Fitting an antibody Fv to a Vibrio DUF6538 protein

The target is a DUF6538 domain-containing protein from Vibrio.

Target sequence: MYLFKHPSSVYYTRVNFPSSLQKKGYPTEKRISLLTKERKLAIIRNLEMTAHLKGLFIDLLKDPDMDFYTCSTSIVVVN

Starting heavy and light chains, each numbered sequentially: VH: QVQLQESGPGLVKPSETLSLTCTVSGGSISFSDSEWTWIRQSPGKGLEWIGHIIGEEVTYYNPSLKSRLTISIDTSKTQFSLKLSSVTAADTAIYYCVRISSPTLKLIWGQGTMVTVSS VL: DIQMTQSPSSLSASVGDRVTITCQASQDIDDDLNWYQQKPGKAPKLLIYDATSLQTGVPSRFSGSGSGTDFTFTISSLQPEDIATYFCQHSYHDTSAFGGGTKVEIK

Modelled complex:
């Protein structure tokens, strides 16, 4: 997972789904907005988002009834 | 599949507030993964970026318009809006709302709505 | 404010010609420059992003180059369907602005 600057200068977390989740029909990757054009803030938010998503992937592998798209991935909602 | 449509008055008097709404329809709409943009086009100035809103509350505005400009989003109505106060003839343009999708860099443009500032 | 100076304002060329359009930014904008094509009565279409990257589905005769303040857009072999106005746009940090446009016509 890594920080990505969109051509609009908005920063995103680029997340790659594990192959085990891809076999369940999840995409290869997803990009989640960090809601900022400021690099220093984006670096901090990327670390927070990465930690959250890694935990989420562990839970998705353990719980067949859980769905990634119903879980909150918004940084702004957390803050 | 996602479609954008601008709406609002076509004629606005000088010194009044221009108010436009962009209605978002079709497909699954995620406001947190998109950048919601206003752009205008006039014979005198060509294309001019007005500003955008990302998420539901984070706004970035053209510095030349910032003092007169508000962009906001209403997720319950699937709409985002433009308010530009104290308009003059220089604000006469076709106004476009634009969605920029983060995954694909695809731009979805509204049809555009002509706004004339005149007495 | 970052101003974009685009030139020429118009040009006329023959099918098969190489066409070159330039944009100059009033300050260093790294590679945060995009190129758009607009046909009459239509909204602009993104062709090139981040100065050099070709958007999906855009023909390879279109290309972009440059960084910093000086940018170039090239059509290697002009086709009849390339009649349009072309715009550069910066998206550097908190703001964005378009160049004045270049109207491309066929002789």
């Amino acid at each position: 997972m890594y920080l990505f600057k969109h051509p609009s200068s908005v920063y995103y977390t680029r997340v790659n789904f594990p192959s085990s989740l891809q076999k369940k029909g999840y995409p290869t990757e997803k990009r989640i907005s960090l809601l900022t054009k400021e690099r220093k803030l984006a670096i901090i938010r990327n670390l927070e988002m990465t930690a959250h998503l890694k935990g989420l992937f562990i839970d998705l592998l353990k719980d067949p009834d859980m769905d990634f798209y119903t879980c909150s991935t918004s940084i702004v909602v957390v803050n | 599949q996602v479609q954008l449509q601008e709406s609002g008055p076509g004629l606005v008097k000088p010194s009044e507030t221009l108010s436009l709404t962009c209605t978002v329809s079709g497909g699954s709409i995620s406001f947190s993964d998109s950048e919601w943009t206003w752009i205008r086009q006039s014979p005198g100035k060509g294309l001019e970026w007005i500003g955008h809103i990302i998420g539901e509350e984070v706004t970035y505005y053209n510095p030349s318009l910032k003092s007169r400009l508000t962009i906001s989003i209403d997720t319950s109505k699937t709409q985002f809006s433009l308010k530009l106060s104290s308009v003059t003839a220089a604000d006469t343009a076709i106004y476009y709302c634009v969605r920029i999708s983060s995954p694909t860099l695809k731009l979805i443009w509204g049809q555009g709505t002509m706004v004339t500032v005149s007495s | 404010d970052i101003q974009m100076t685009q030139s020429p304002s118009s040009l006329s060329a023959s099918v098969g010609d190489r066409v070159t359009i330039t944009c100059q930014a009033s300050q260093d904008i790294d590679d945060d420059l995009n190129w758009y094509q607009q046909k009459p009565g239509k909204a602009p279409k993104l062709l090139i992003y981040d100065a050099t990257s070709l958007q999906t589905g855009v023909p390879s005769r279109f290309s972009g180059s440059g960084s910093g303040t000086d940018f170039t857009f090239t059509i290697s072999s002009l086709q009849p369907e390339d009649i349009a106005t072309y715009f550069c746009q910066h998206s550097y940090h908190d703001t964005s602005a378009f160049g004045g446009g270049t109207k491309v016509e066929i002789k």

Every structure and every verdict on binding here is a computed prediction, not a measurement.

Q: After the heavy V58A replacement, does binding to the target go down?

A: Yes, predicted binding goes down. This replacement trims a branched hydrophobic side chain in CDR-H2 to a methyl group. Neither this design nor the starting one can be placed on the target with confidence, so no contact explains the drop. The starting design remains the reference, the best so far against which each new design is judged.

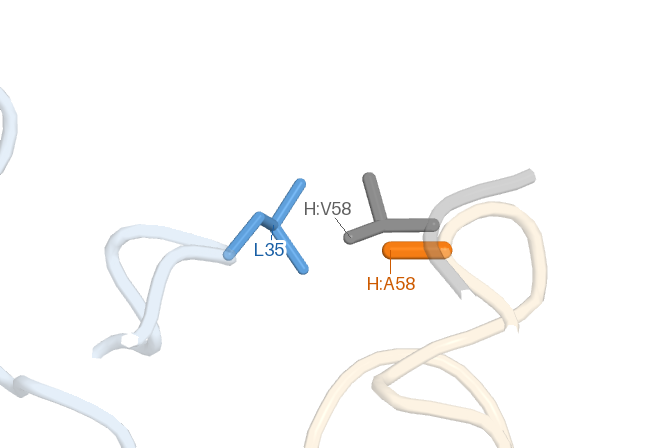
Heavy V58A is shown with target L35, with the old side chain in gray, the new one in orange and the target in blue. Dashes in these pictures mark polar contacts in a single prediction; the text goes by what most predictions agree on, which may be fewer bonds.

Q: How is binding affected by heavy E35Q + heavy I54N?

A: Negatively, according to the prediction. Heavy position 35 in CDR-H1 keeps its shape but loses its charge, while heavy position 54 in CDR-H2 trades a hydrophobic side chain for a polar amide. The binding arrangement is uncertain both before and after, so we cannot trace the loss to a contact or to one replacement. Both are dropped.

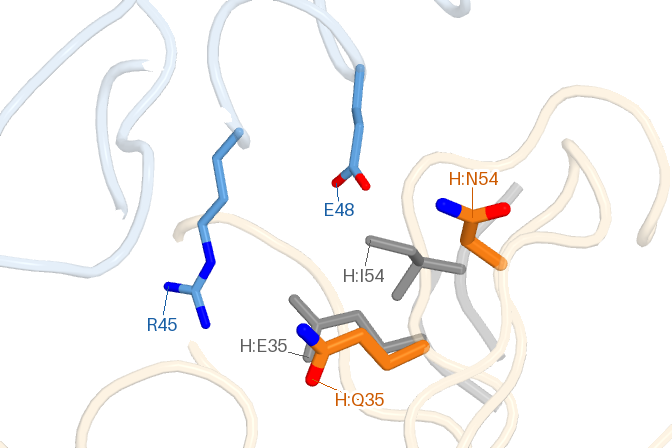
Heavy E35Q + heavy I54N is shown with target R45 and E48, with the old binder laid onto the new pose.

Q: Does heavy L105M weaken or strengthen the binder's grip on the target?

A: It strengthens the predicted grip. With leucine at this CDR-H3 position there is no reliable picture of the complex. With methionine one emerges, and the new side chain rests against target H6 and P7. Methionine is hydrophobic like leucine but unbranched and more flexible, which may let it settle more easily against those two rings. This design becomes the reference.

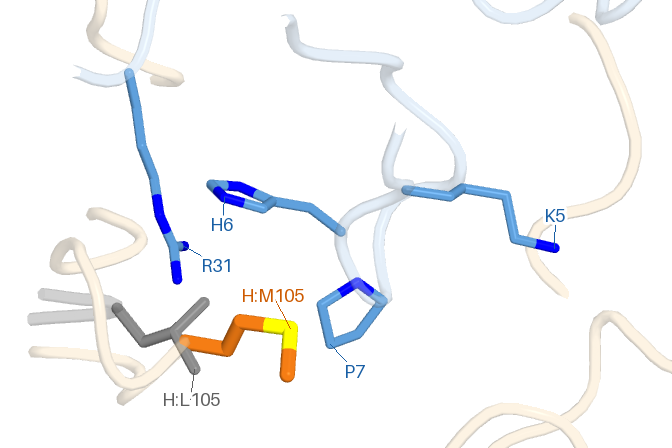
Heavy L105M is shown with target K5, H6, P7 and R31.

Q: If heavy D33I + light D94Y were built, would it beat the reference at binding the target?

A: Probably not; it is predicted to fall short. In the reference, heavy D33 in CDR-H1 forms a salt bridge with target K30, and light D94 in CDR-L3 just grazes target K37. After the replacements, the binder has no dependable placement. Putting larger, uncharged side chains where two acids face lysines plausibly spoils the charge match, though we cannot say which replacement matters more. Neither is kept.

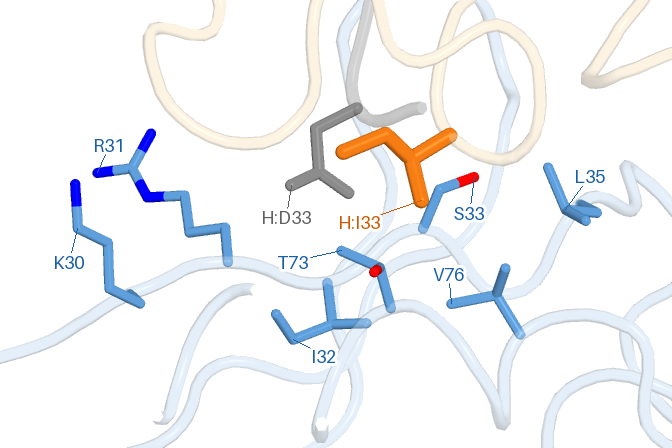
Heavy D33I is shown with target residues including K30, R31, I32 and S33.

Q: Would you expect heavy S32D to help this binder engage the target?

A: No, modelled engagement seems about the same. Heavy S32 in CDR-H1 only brushes target S33 and L35. The aspartate makes a salt bridge with target K30, and its backbone hydrogen bonds to the backbone of target S33. Those contacts look attractive, yet they bring no clear gain, perhaps because charged groups must give up favorable contacts with water in order to pair. The reference keeps its serine.

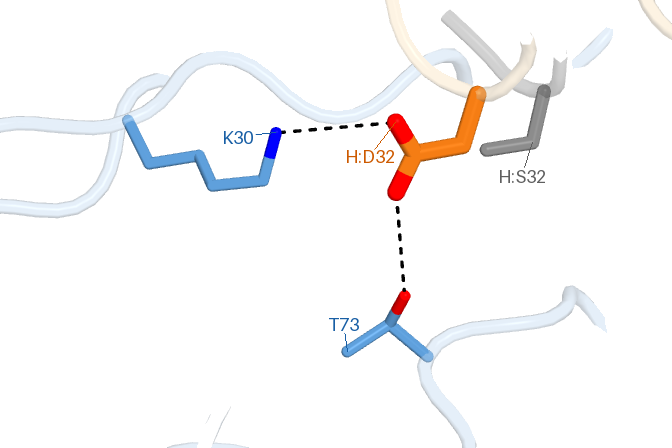
Heavy S32D is shown with target K30 and T73.

Q: After heavy D33N + light D94E, does binding to the target drop?

A: No, predicted binding stays about level. Heavy N33 gives up the salt bridge with target K30 and hydrogen bonds to the backbone of target S33 instead. Light E94 makes a hydrogen bond through its backbone to target K37, which the aspartate hardly reaches.

Elsewhere, heavy Y60 gains a hydrogen bond to the backbone of target K37, heavy S102 takes over from heavy E35 in packing against target Y12, and light L46 loses its packing with target P7. The gains and losses appear to cancel, which suggests that the salt bridge can be traded for other contacts. The reference is unchanged.

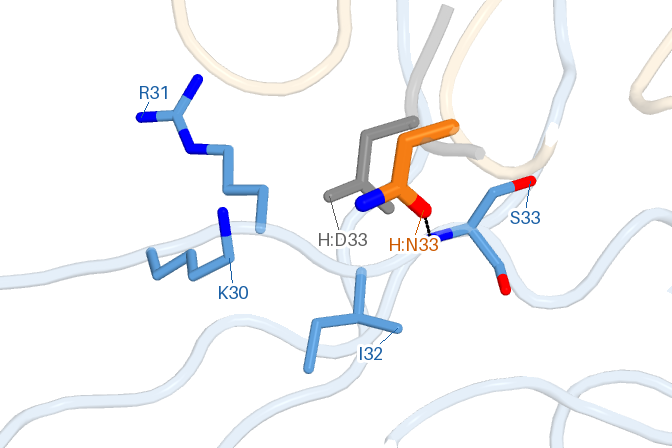
Heavy D33N is shown with target K30, R31, I32 and S33.

Q: How does heavy S34Y + heavy P103D affect binding?

A: Positively, in the prediction. The replaced residues themselves do little to explain it. Heavy position 34 in CDR-H1 has no consistent target contact as either serine or tyrosine. In CDR-H3, heavy P103 lies against target R31 and hydrogen bonds to it through the backbone, whereas D103 only skims that arginine.

The benefit may come from rearrangement nearby. Heavy Y60 gains a hydrogen bond to the backbone of target K37, the backbone of heavy S101 bonds to target H6, and heavy S102 settles against target Y12. Lost are the salt bridge from heavy D33 to target K30, the packing of heavy E35 against target Y12, and a hydrogen bond from light N34 to the backbone of target P7. Neither replacement can take sole credit, and both enter the new reference.

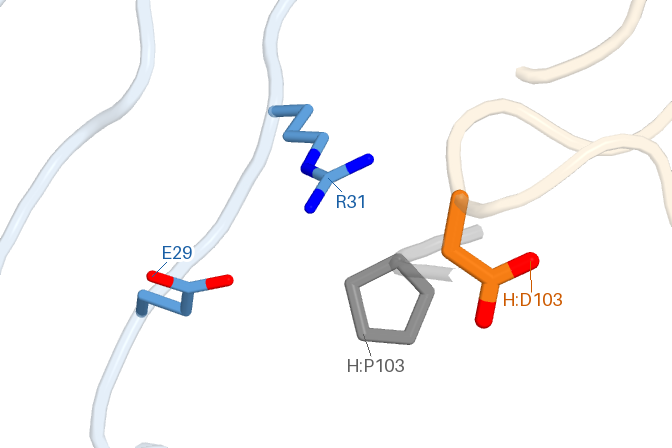
Heavy P103D is shown with target E29 and R31.

Q: Can you tell whether heavy S102Y weakens or strengthens the grip on the target?

A: It weakens the predicted grip greatly. The small serine in CDR-H3 nestles against target Y12, while the tyrosine lies against target S33 instead. A likely reading is that the space beside target Y12 cannot take an aromatic ring, and that the substitute contact is poor compensation. Heavy S102 stays.

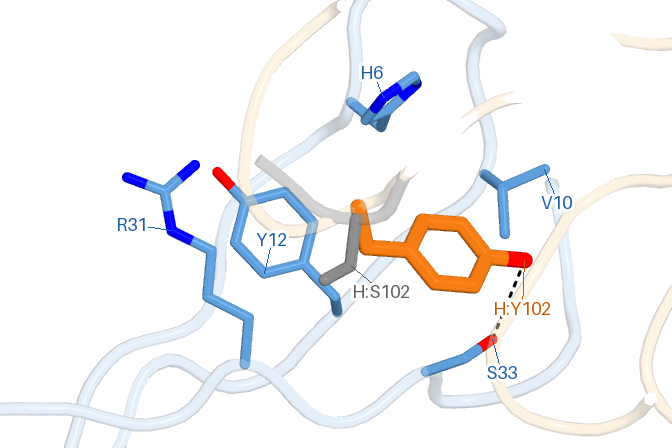
Heavy S102Y is shown with target H6, V10, Y12, R31 and S33.

Q: Suppose we built heavy E35D. Would it bind the target better than the reference?

A: Probably not; it is expected to fall far short. Heavy E35 hydrogen bonds to target S8 and Y12 and leans against target V10. With aspartate, the complex can no longer be modelled confidently. The charge is the same and the side chain is just one methylene shorter, so reach appears to be what matters for bridging those two hydroxyl groups. The glutamate is retained.

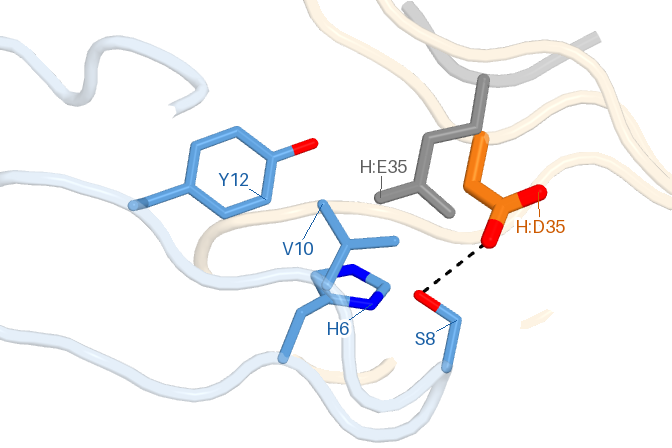
Heavy E35D is shown with target H6, S8, V10 and Y12.

Q: Would you expect heavy G55I + light Y49M to help the binder engage the target?

A: No, it is predicted to hinder engagement severely. Heavy G55 in CDR-H2 makes glancing contact with target L35, and light Y49, a framework residue, sits against target P7. The new design finds no convincing position on the target. Isoleucine may crowd or strain a loop suited to glycine, and methionine lacks the flat aromatic face that pairs well with proline. Either or both could be responsible, and neither goes forward.

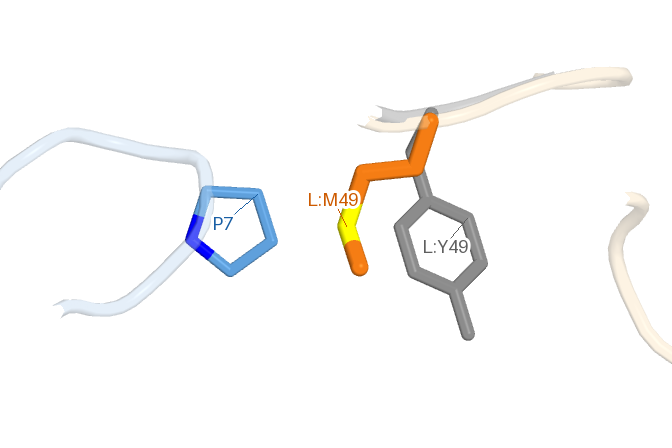
Light Y49M is shown with target P7, with the variant laid onto the earlier design's pose.

Q: After the heavy M105P replacement, does binding go down?

A: No, computed binding stays roughly level. Heavy M105 covers both target H6 and P7, while proline keeps only the contact with P7. Meanwhile, heavy D33 regains its salt bridge with target K30, which may offset the loss. Since proline is rigid, flexibility alone cannot explain why methionine outdoes leucine here; the shape presented to target P7 may count for more. The reference keeps methionine.

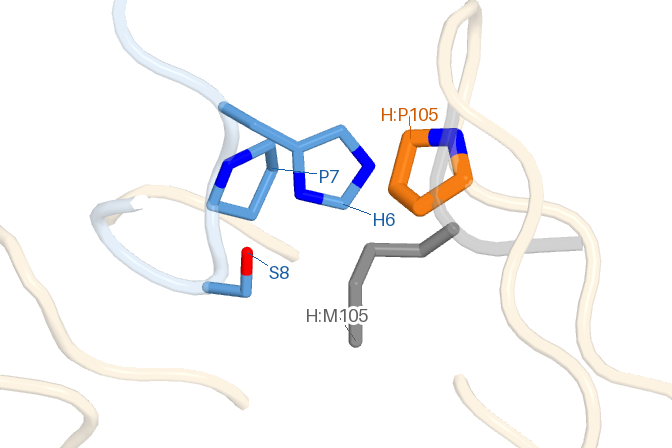
Heavy M105P is shown with target H6, P7 and S8.

Q: How is binding affected by heavy S102H?

A: Very negatively, by the prediction. Serine fits against target Y12, but with histidine the binder's placement becomes uncertain. Histidine and tyrosine can both form hydrogen bonds, as serine can, yet both fare far worse here. Their shared bulk is the likeliest cause, and the serine again stays.

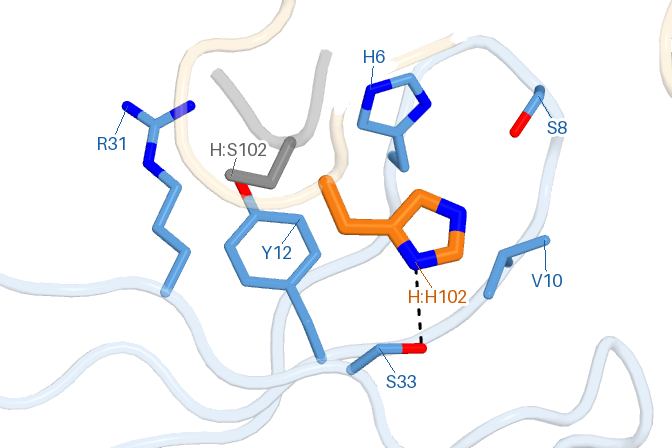
Heavy S102H is shown with target H6, S8, V10, Y12, R31 and S33.

Q: Does heavy V58M loosen or tighten the binder's hold on the target?

A: It loosens the modelled hold. Valine and methionine each make only marginal contact with target L35, so the contacts do not explain the difference. The smaller alanine also does worse in the starting design, which hints that valine's branched shape helps support CDR-H2 itself. Heavy V58 remains.

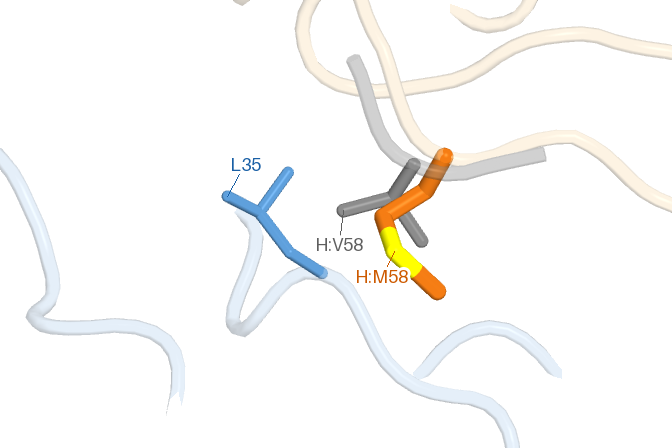
Heavy V58M is shown with target L35.

Q: If light D50H + light S91T were built, would it beat the reference at binding the target?

A: Most likely, yes; it is predicted to bind better. In CDR-L2, light D50 rests against target P7, whereas histidine lies along target K5 and hydrogen bonds to its backbone. In CDR-L3, light S91 already contacts target S8 and bonds through its backbone to target S9. Threonine keeps both contacts and adds hydrogen bonds to target S9 and to the backbone of target P7, perhaps because its extra methyl group helps orient the hydroxyl.

The heavy chain gains too. Heavy D33 recovers its salt bridge with target K30, and heavy S102 now hydrogen bonds to target Y12 and, through its backbone, to target R31. The share of each replacement is unknown, and the pair is carried into the reference.

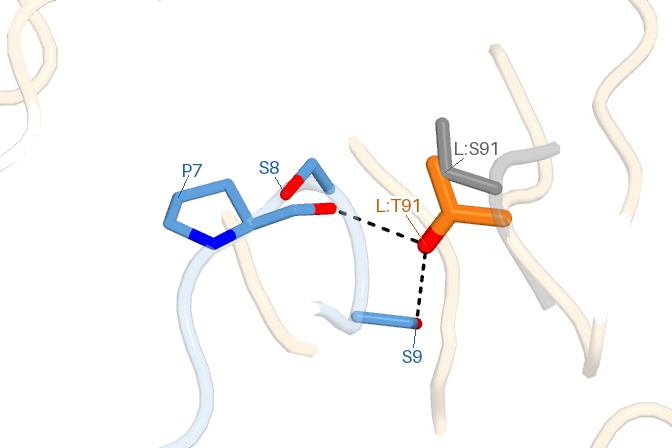
Light S91T is shown with target P7, S8 and S9.

Q: Should heavy I54L + heavy I100P help this binder engage the target?

A: No, it is expected to hinder engagement. Heavy L54 keeps the isoleucine's contacts with target V10 and L35 and adds target T36. In CDR-H3, heavy P100 sits against target H6, as I100 does. Heavy D33 also gains packing with target I32 and a backbone-to-backbone hydrogen bond with target S33, and the backbone of heavy E35 bonds to target Y12.

However, hydrogen bonds disappear between heavy Y60 and the backbone of target K37, between the backbone of heavy S101 and target H6, and between heavy S102 and target Y12. These may be worth more than the new contacts. Proline could be reshaping CDR-H3, but its effect cannot be separated from the leucine's. Both replacements are set aside.

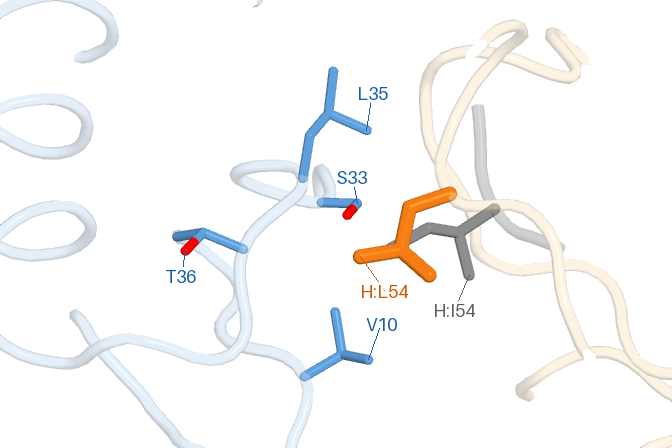
Heavy I54L is shown with target V10, S33, L35 and T36.

The best design overall carries heavy S34Y + heavy P103D + heavy L105M + light D50H + light S91T. It is predicted to bind far better than the starting design, with moderate confidence in the modelled interface.

Final heavy and light chains: VH: QVQLQESGPGLVKPSETLSLTCTVSGGSISFSDYEWTWIRQSPGKGLEWIGHIIGEEVTYYNPSLKSRLTISIDTSKTQFSLKLSSVTAADTAIYYCVRISSDTMKLIWGQGTMVTVSS VL: DIQMTQSPSSLSASVGDRVTITCQASQDIDDDLNWYQQKPGKAPKLLIYHATSLQTGVPSRFSGSGSGTDFTFTISSLQPEDIATYFCQHTYHDTSAFGGGTKVEIK

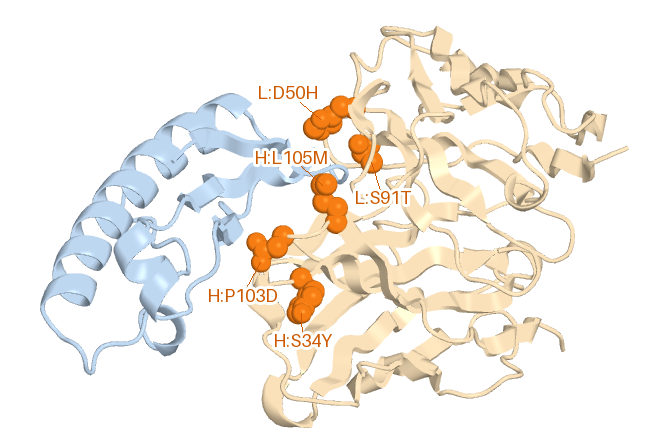
The final complex is shown with the target in pale blue, the binder in pale orange and the side chains that differ from the start as orange spheres.

The predictions favor a binder that surrounds the target's stretch from F4 to S9. Target P7 takes nonpolar and aromatic partners in heavy M105, light L46 and light Y49, while heavy I100 and M105 cover target H6. Polar side chains at light N34, H50 and T91 hydrogen bond to the backbone of this stretch, and the acidic light D32 pairs with target K5.

Beside target Y12, they favor a long acid at heavy 35 and a small hydroxyl side chain at heavy 102. The hydrophobic heavy I54 meets target V10 and L35, and the polar rings of heavy H52 and Y60 hold target K37. The acids at heavy 33 and 103 pair with target K30, although the bridge from heavy 33 appears replaceable.

The predictions argue against bulky rings at heavy 102, a shorter acid at heavy 35, and alanine or methionine at heavy 58. With less certainty, because the replacements come in pairs, they also favor leaving heavy I54, G55 and I100 and light Y49 alone, and keeping large hydrophobic side chains away from heavy 33 and light 94.